# A minibinder for an exosome protein from Caldiarchaeum subterraneum

A tyrosine stands out on one helix of the target, an exosome protein from Caldiarchaeum subterraneum, with lysines, a glutamine and a leucine as neighbors. Such a residue offers both an aromatic face for packing and a hydroxyl for hydrogen bonding.

Target sequence, possibly a single domain: MLKLVKLTCRTHVYSTENIEKVKKAVKNILGENILPSSKTSLTGHFGDNITVLEYVGENPDQVGEIFKRVVARVGMSVVGVEERGGGGGKLHIRLDKQKAYLGEVAAEDIDPIKLEFTYVGDWREALKWQSIT

Starting 80-residue minibinder: GMSLLERIAKEAEALAKGEYKDPEERRKAIERVKKNLERIAPLIDFYDDPELARKLLRYLKKIPGIDPKKYEELVKKREQ

Modelled complex:
Amino acid sequence: MLKLVKLTCRTHVYSTENIEKVKKAVKNILGENILPSSKTSLTGHFGDNITVLEYVGENPDQVGEIFKRVVARVGMSVVGVEERGGGGGKLHIRLDKQKAYLGEVAAEDIDPIKLEFTYVGDWREALKWQSIT
Amino acid sequence: GMSLLERIAKEAEALAKGEYKDPEERRKAIERVKKNLERIAPLIDFYDDPELARKLLRYLKKIPGIDPKKYEELVKKREQ
């Protein structure tokens, strides 16, 4: 039994990037699901402005659908598993922000779209959703 | 953190200024810049910093082994 109960999606918008295009990149990952969003401004180490976009989903059907779609494309090998006692934990996926803008779903550690899923149950059930080839 | 455009521009600047003293490291840096230019070509409208884009073009013109023509055309088309 595996249930995804929450998603937090975060990414940075650098001053050299078009924020509406970064939002499109995120929507290409999240699909047509409407998730509550927020925006926070940060000052970088050198005084540059960085915007943090955050989307939060708490509908398990929507969250589960997003997780299945992403895992089908990138597989479970790139998923970071943070287990807790008591039958749950968190699943972390970092995706290529630029490729997401182009409509691709690919793993990337540098300047990613970060997905954090909260789950209950056995994360190994997700292996059935990954691409087998 | 840096955007992809910023990373390309920084590496191109280092190449243009002769900061890669080892020929093998210079060759590898040139190949990285070429690969990243192909990566950024379909993303030119994702970035919104025309001064940085023009600066990158100026550096590319100073690097032997890099043909700046395709990137130059993308920058000019974007400015229309």

All structures and binding effects described here were predicted by computation, and none was measured. Each candidate was made from and compared with the parent sequence, meaning the best design so far. Mutations always refer to the binder. The starting design had no reliably modelled position on the target, so its contacts could not be assigned.

## Leucine in place of Asp49

The first candidate exchanged a loop carboxylate for a hydrophobic side chain. The mutation was predicted to be deleterious. The binding mode remained uncertain, leaving no contacts to explain the decline.

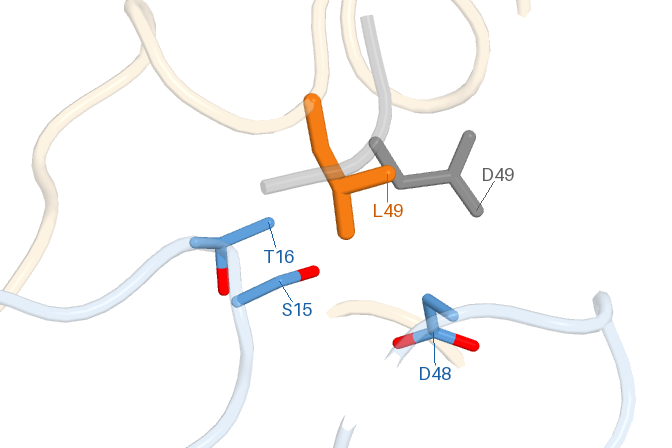
Leucine (orange) in place of Asp49 (gray), with target Ser15, Thr16 and Asp48 (blue). Throughout, dashed lines are the polar contacts of just the one model drawn; the text goes by what most predictions agree on, which may be fewer bonds.

## Aspartate in place of Tyr47

In the same loop, a small acid replaced the aromatic Tyr47. Predicted affinity decreased. The complex was again poorly defined, so loss of the ring could not be distinguished from gain of a charge.

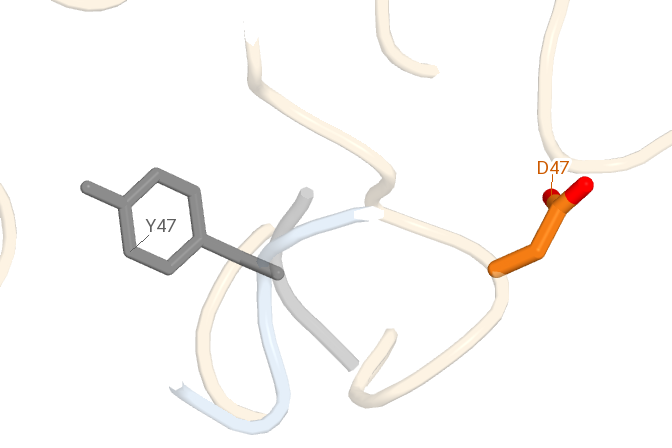
Aspartate in place of Tyr47, with no target residue near enough to draw.

## Valine in place of Leu43

Valine shortened this loop side chain and moved its branch nearer the backbone. The change was predicted to be neutral. No dependable binding mode emerged, and leucine was retained.

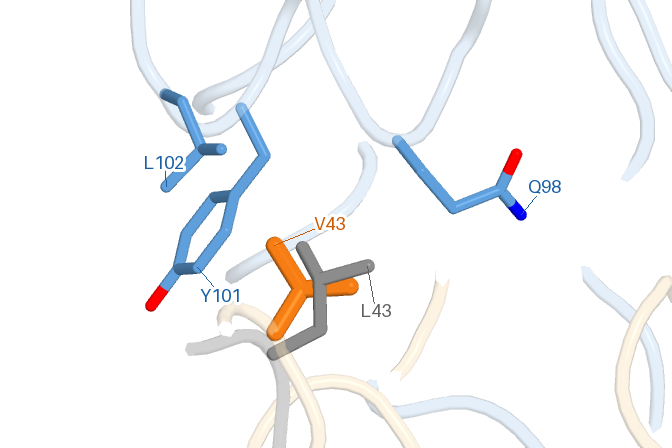
Valine in place of Leu43, with target Gln98, Tyr101 and Leu102.

## Asparagine in place of Phe46

A small polar amide replaced the phenyl ring at loop position 46. This was predicted to be deleterious. Loss of nonpolar surface was a possible cause, though no reliable contacts supported that inference.

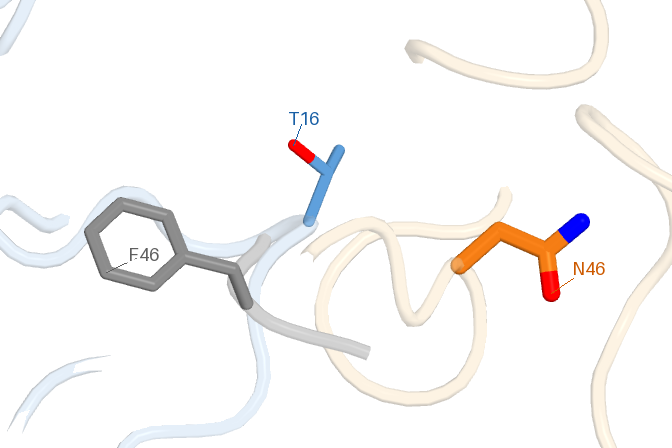
Asparagine in place of Phe46, with target Thr16.

## Glutamate in place of Pro23 and isoleucine in place of Pro42

This candidate replaced prolines in the second helix and the following loop. Predicted affinity fell, and the placement stayed uncertain. Proline restricts the backbone, so either mutation might have loosened a useful conformation.

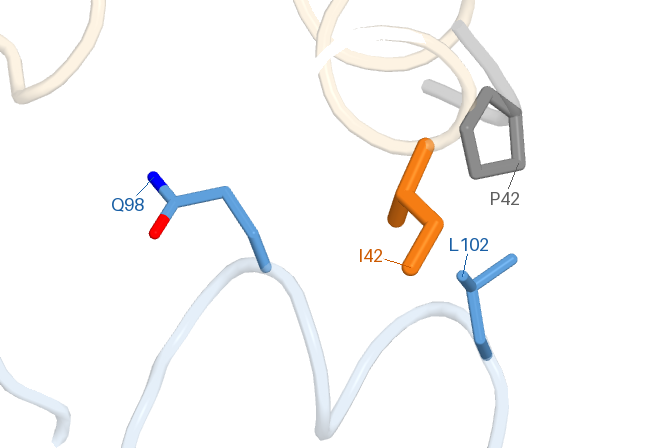
Isoleucine in place of Pro42, with target Gln98 and Leu102.

## Alanine in place of Tyr47

Alanine trimmed Tyr47 to a methyl group without adding charge. The truncation was predicted to be deleterious. Although contacts were still unassignable, the shared result with aspartate suggested that the large side chain was useful.

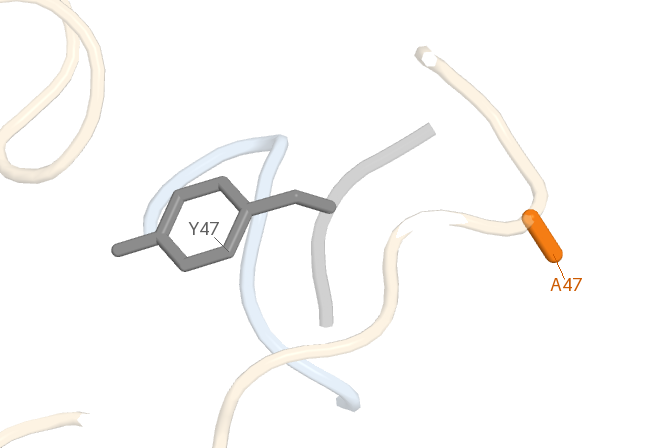
Alanine in place of Tyr47, with no target residue in drawing range.

## Tyrosine in place of Phe46

Tyrosine added a hydroxyl to the ring of Phe46, which had no assignable partners. Predicted affinity increased, and this candidate became the parent sequence.

A defined complex now appeared. Tyr46 lay against target Glu17, Lys21, Val22, Gln98 and Tyr101 and hydrogen-bonded to Glu17 and Gln98, while its backbone bonded to that of target Asn18. The ring probably suited the nonpolar parts of these side chains, with the polar contacts helping to settle its position.

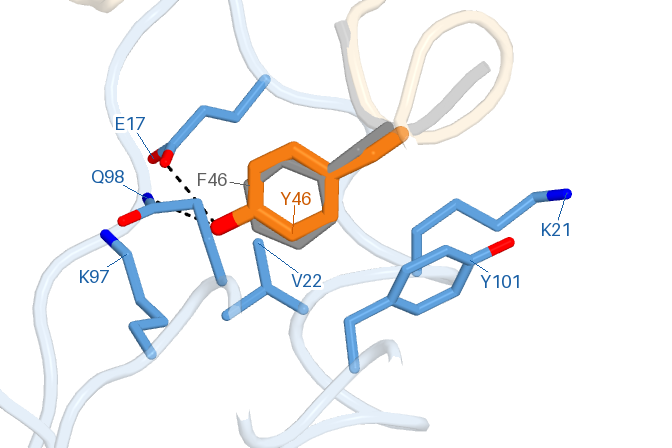
Tyrosine in place of Phe46, with target Glu17, Lys21, Val22, Lys97, Gln98 and Tyr101.

## Lysine in place of Arg39 and phenylalanine in place of Tyr46

Arg39, in the second helix, had no persistent target contact, whereas Tyr46 hydrogen-bonded to target Glu17 and Gln98. Together the mutations were predicted to be beneficial, and both were carried forward.

Lys39 formed a salt bridge with target Asp96. Phe46 lost the hydrogen bonds to Glu17 and Gln98 but kept the backbone bond to Asn18, packing against target Glu17, Lys21, Val22, Lys97 and Tyr101. Binder Ser3 also gained contacts with target Tyr14 and Glu17 and a hydrogen bond to Thr16.

The gain over the tyrosine parent could not be apportioned. However, only Lys39 now distinguished this sequence from the start, suggesting that its salt bridge helped position the binder and that the hydroxyl was dispensable.

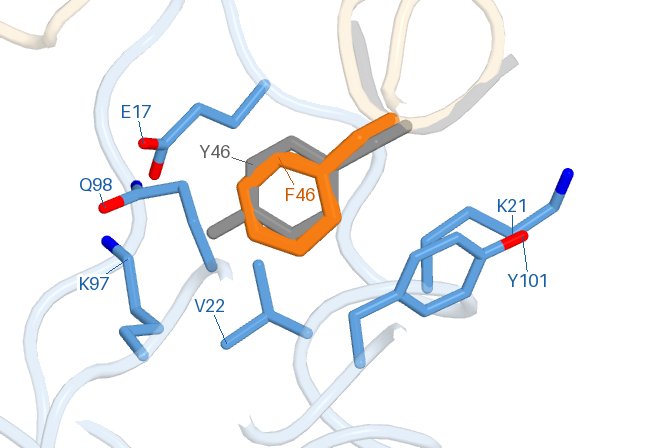
Phenylalanine in place of Tyr46, with target Glu17, Lys21, Val22, Lys97, Gln98 and Tyr101.

## Methionine in place of Leu52 and tyrosine in place of Arg78

Leu52, in the third helix, rested on target Thr16; Arg78, in the fourth, had no lasting partner on the target. Predicted affinity decreased sharply, and the complex lost definition. Flexible methionine may have fitted Thr16 less well, but an effect of Tyr78 could not be excluded.

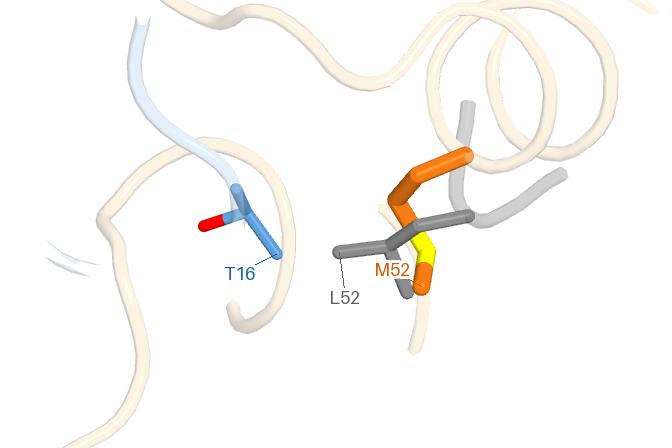
Methionine in place of Leu52, with target Thr16.

## Alanine in place of Glu6 and methionine in place of Leu52

Both original residues touched target Thr16, and Glu6, in the first helix, also lay near the like charge of target Asp48. The pair was predicted to be strongly deleterious, with no reliable placement. Any relief of repulsion was apparently outweighed, perhaps by poorer packing around Thr16. Met52 was common to both double mutants but was never tested alone.

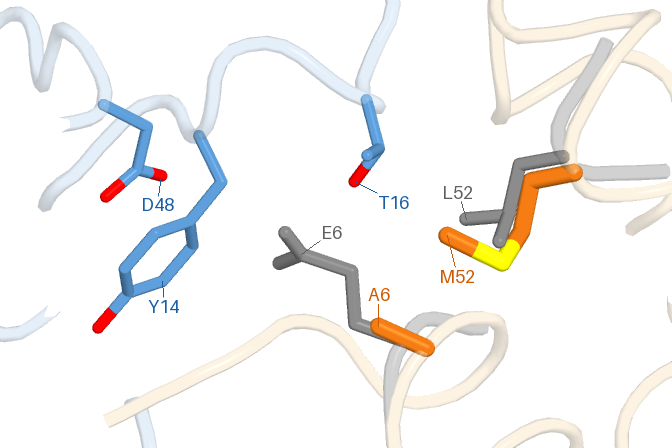
Alanine in place of Glu6 and methionine in place of Leu52, with target Tyr14, Thr16 and Asp48.

## Leucine in place of Phe46

Phe46 sat among target Glu17, Lys21, Val22, Lys97 and Tyr101. With leucine there, predicted affinity dropped steeply and the binding mode became uncertain. Hydrophobicity alone seemed insufficient: a smaller, branched group probably could not cover the surface reached by a flat ring.

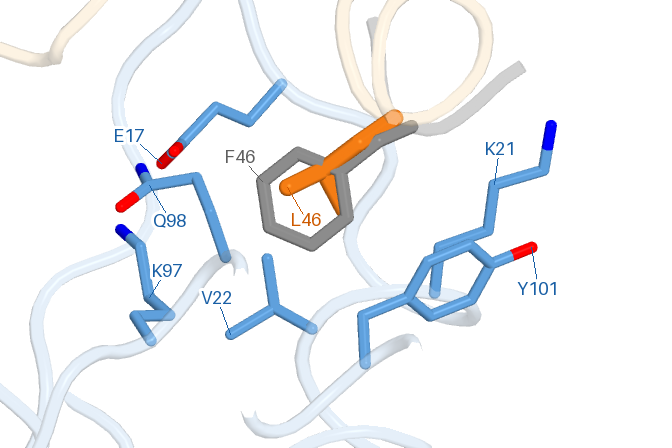
Leucine in place of Phe46, with target Glu17, Lys21, Val22, Lys97, Gln98 and Tyr101.

## Asparagine in place of Asp48

The binder's Asp48, in the loop, touched target Asn18 and made a backbone-to-backbone hydrogen bond with target Thr16. Its conversion to an amide was predicted to be highly deleterious, and no defined complex remained. The contacts did not explain this, since asparagine can make the same backbone bond; the carboxylate may have supported the loop's shape.

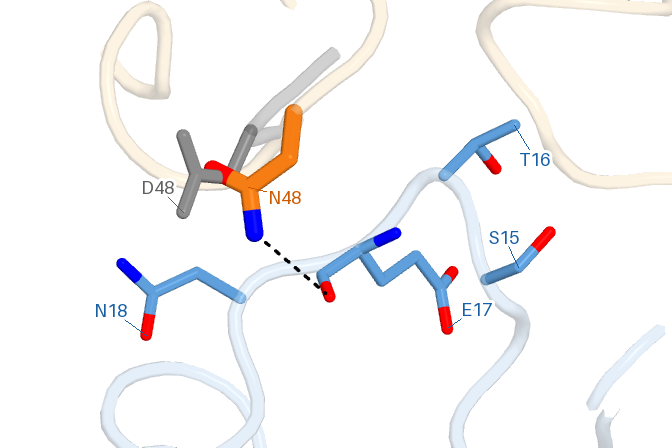
Asparagine in place of binder Asp48, with target Ser15, Thr16, Glu17 and Asn18.

## Valine in place of Arg7

Arg7, in the first helix, only grazed target Ile110. A large decrease in predicted affinity followed, along with an uncertain placement. So faint a contact could hardly account for this. Valine's low helix propensity may instead have disturbed the binder itself.

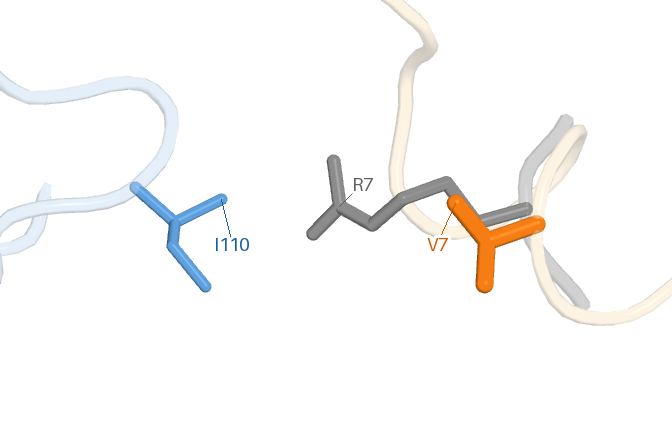
Valine in place of Arg7, with target Ile110.

## Leucine in place of Glu6 and phenylalanine in place of Tyr47

Glu6 lay on target Thr16 near target Asp48, and Tyr47 leaned on target Glu17. The combination was predicted to be strongly deleterious, leaving the interface unresolved. Either lost polar group might have mattered. For a second time, removing the charge of Glu6 within a pair brought no net benefit.

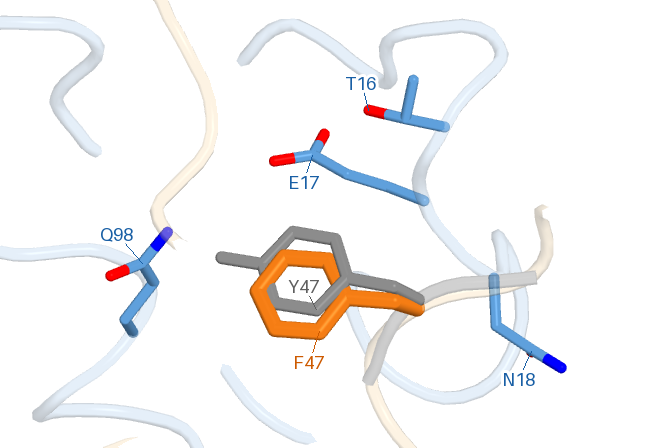
Phenylalanine in place of Tyr47, with target Thr16, Glu17, Asn18 and Gln98.

## Arginine in place of Asp49

Asp49 packed against target Thr16. When arginine lengthened the side chain and reversed its charge, predicted affinity fell markedly and the complex could no longer be placed with confidence. Taken with the earlier leucine, this suggested a preference for a short, acidic residue.

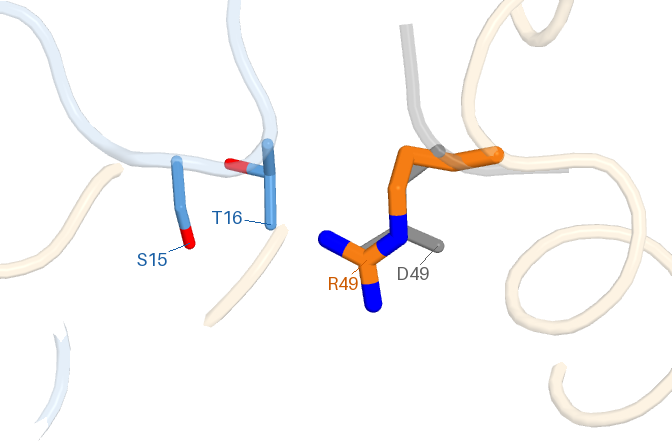
Arginine in place of Asp49, with target Ser15 and Thr16.

## Isoleucine in place of Asp45 and methionine in place of Phe46

Asp45, in the loop, formed a salt bridge with target Lys21 and both hydrogen-bonded to and packed against target Tyr101. Phe46 lay against these same residues, among others. The candidate was predicted to be severely deleterious and lacked a settled binding mode. It removed a carboxylate and a ring at once, and either loss could have been responsible.

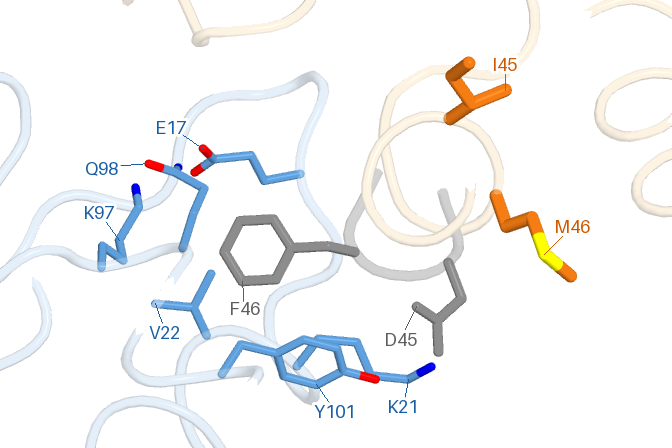
Isoleucine in place of Asp45 and methionine in place of Phe46, with target Glu17, Lys21, Val22, Lys97, Gln98 and Tyr101.

## Valine in place of Asp45

Here only Asp45, the partner of target Lys21 and Tyr101, was changed. Predicted affinity decreased greatly, and the interface became indistinct. Valine is similar in size but can form neither a salt bridge nor a side-chain hydrogen bond, which pointed to the carboxylate as the useful feature.

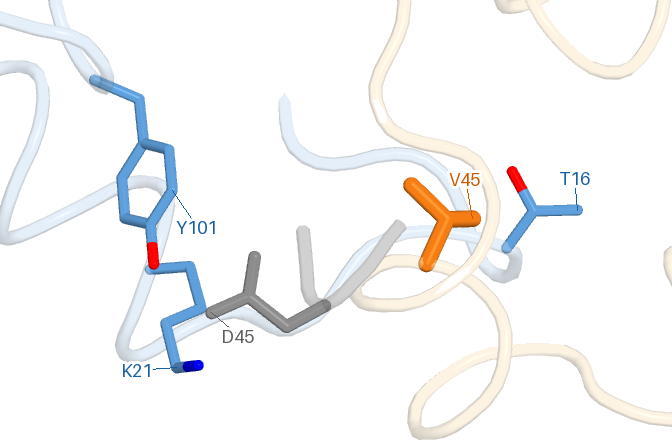
Valine in place of Asp45, with target Thr16, Lys21 and Tyr101.

## Isoleucine in place of Leu43

Leu43 packed against target Gln98 and Leu102. Its isomer was predicted to be strongly beneficial, and the candidate became the parent sequence.

Ile43 kept those contacts and also reached target Tyr101, probably because its shape better matched this face of the helix. Valine shares the early branch but had been neutral, so isoleucine's extra carbon may also have mattered. That earlier test, however, used a parent without a defined binding mode.

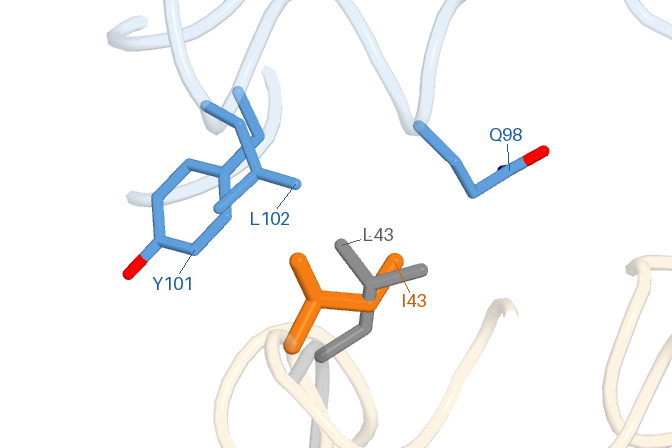
Isoleucine in place of Leu43, with target Gln98, Tyr101 and Leu102.

## Lysine in place of Phe46

Phe46 still contacted target Glu17, Lys21, Val22, Lys97 and Tyr101. Lysine was predicted to be highly deleterious and gave no trustworthy complex. Although Glu17 offered an opposite charge, the mutation probably sacrificed ring packing and brought a positive charge near the target's lysines.

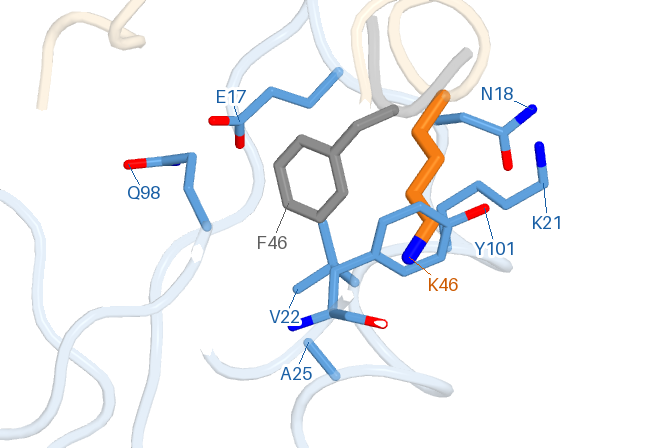
Lysine in place of Phe46, with target Glu17, Asn18, Lys21, Val22, Ala25, Gln98 and Tyr101.

## The final design and the target's preferences

The best design carried lysine in place of Arg39 and isoleucine in place of Leu43. Its predicted binding was far better than that of the start, with a confidently modelled interface.

Final sequence: GMSLLERIAKEAEALAKGEYKDPEERRKAIERVKKNLEKIAPIIDFYDDPELARKLLRYLKKIPGIDPKKYEELVKKREQ

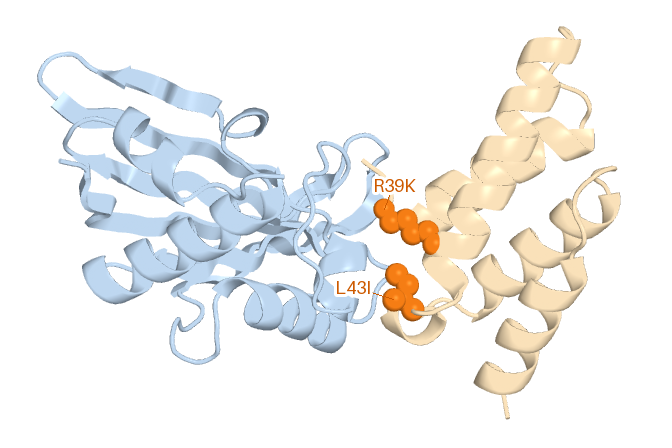
The final complex, with the target pale blue, the binder pale orange and side chains that differ from the start as orange spheres.

The predictions favored an interface carried by the binder loop from Pro42 to Asp49. Around target Tyr101, they favored isoleucine at position 43 for packing, aspartate at 45 to engage Tyr101 and Lys21, and an aromatic ring at 46. Lysine at 39 paired with target Asp96, while Pro42 and Leu4 touched target Leu102 and Gln98, respectively.

Along the target loop from Tyr14 to Asn18, the modelled interface used backbone hydrogen bonds from binder residues 46 and 48. Tyr47, Asp48 and Asp49 fared better than their replacements. Binder Ser3, Glu6 and Leu52 gathered around target Thr16, though none was varied alone.

The predictions argued against nonaromatic residues at 46, small residues at 47, valine at 7, and removal of the carboxylates at 45, 48 or 49, even for a closely similar amide at 48.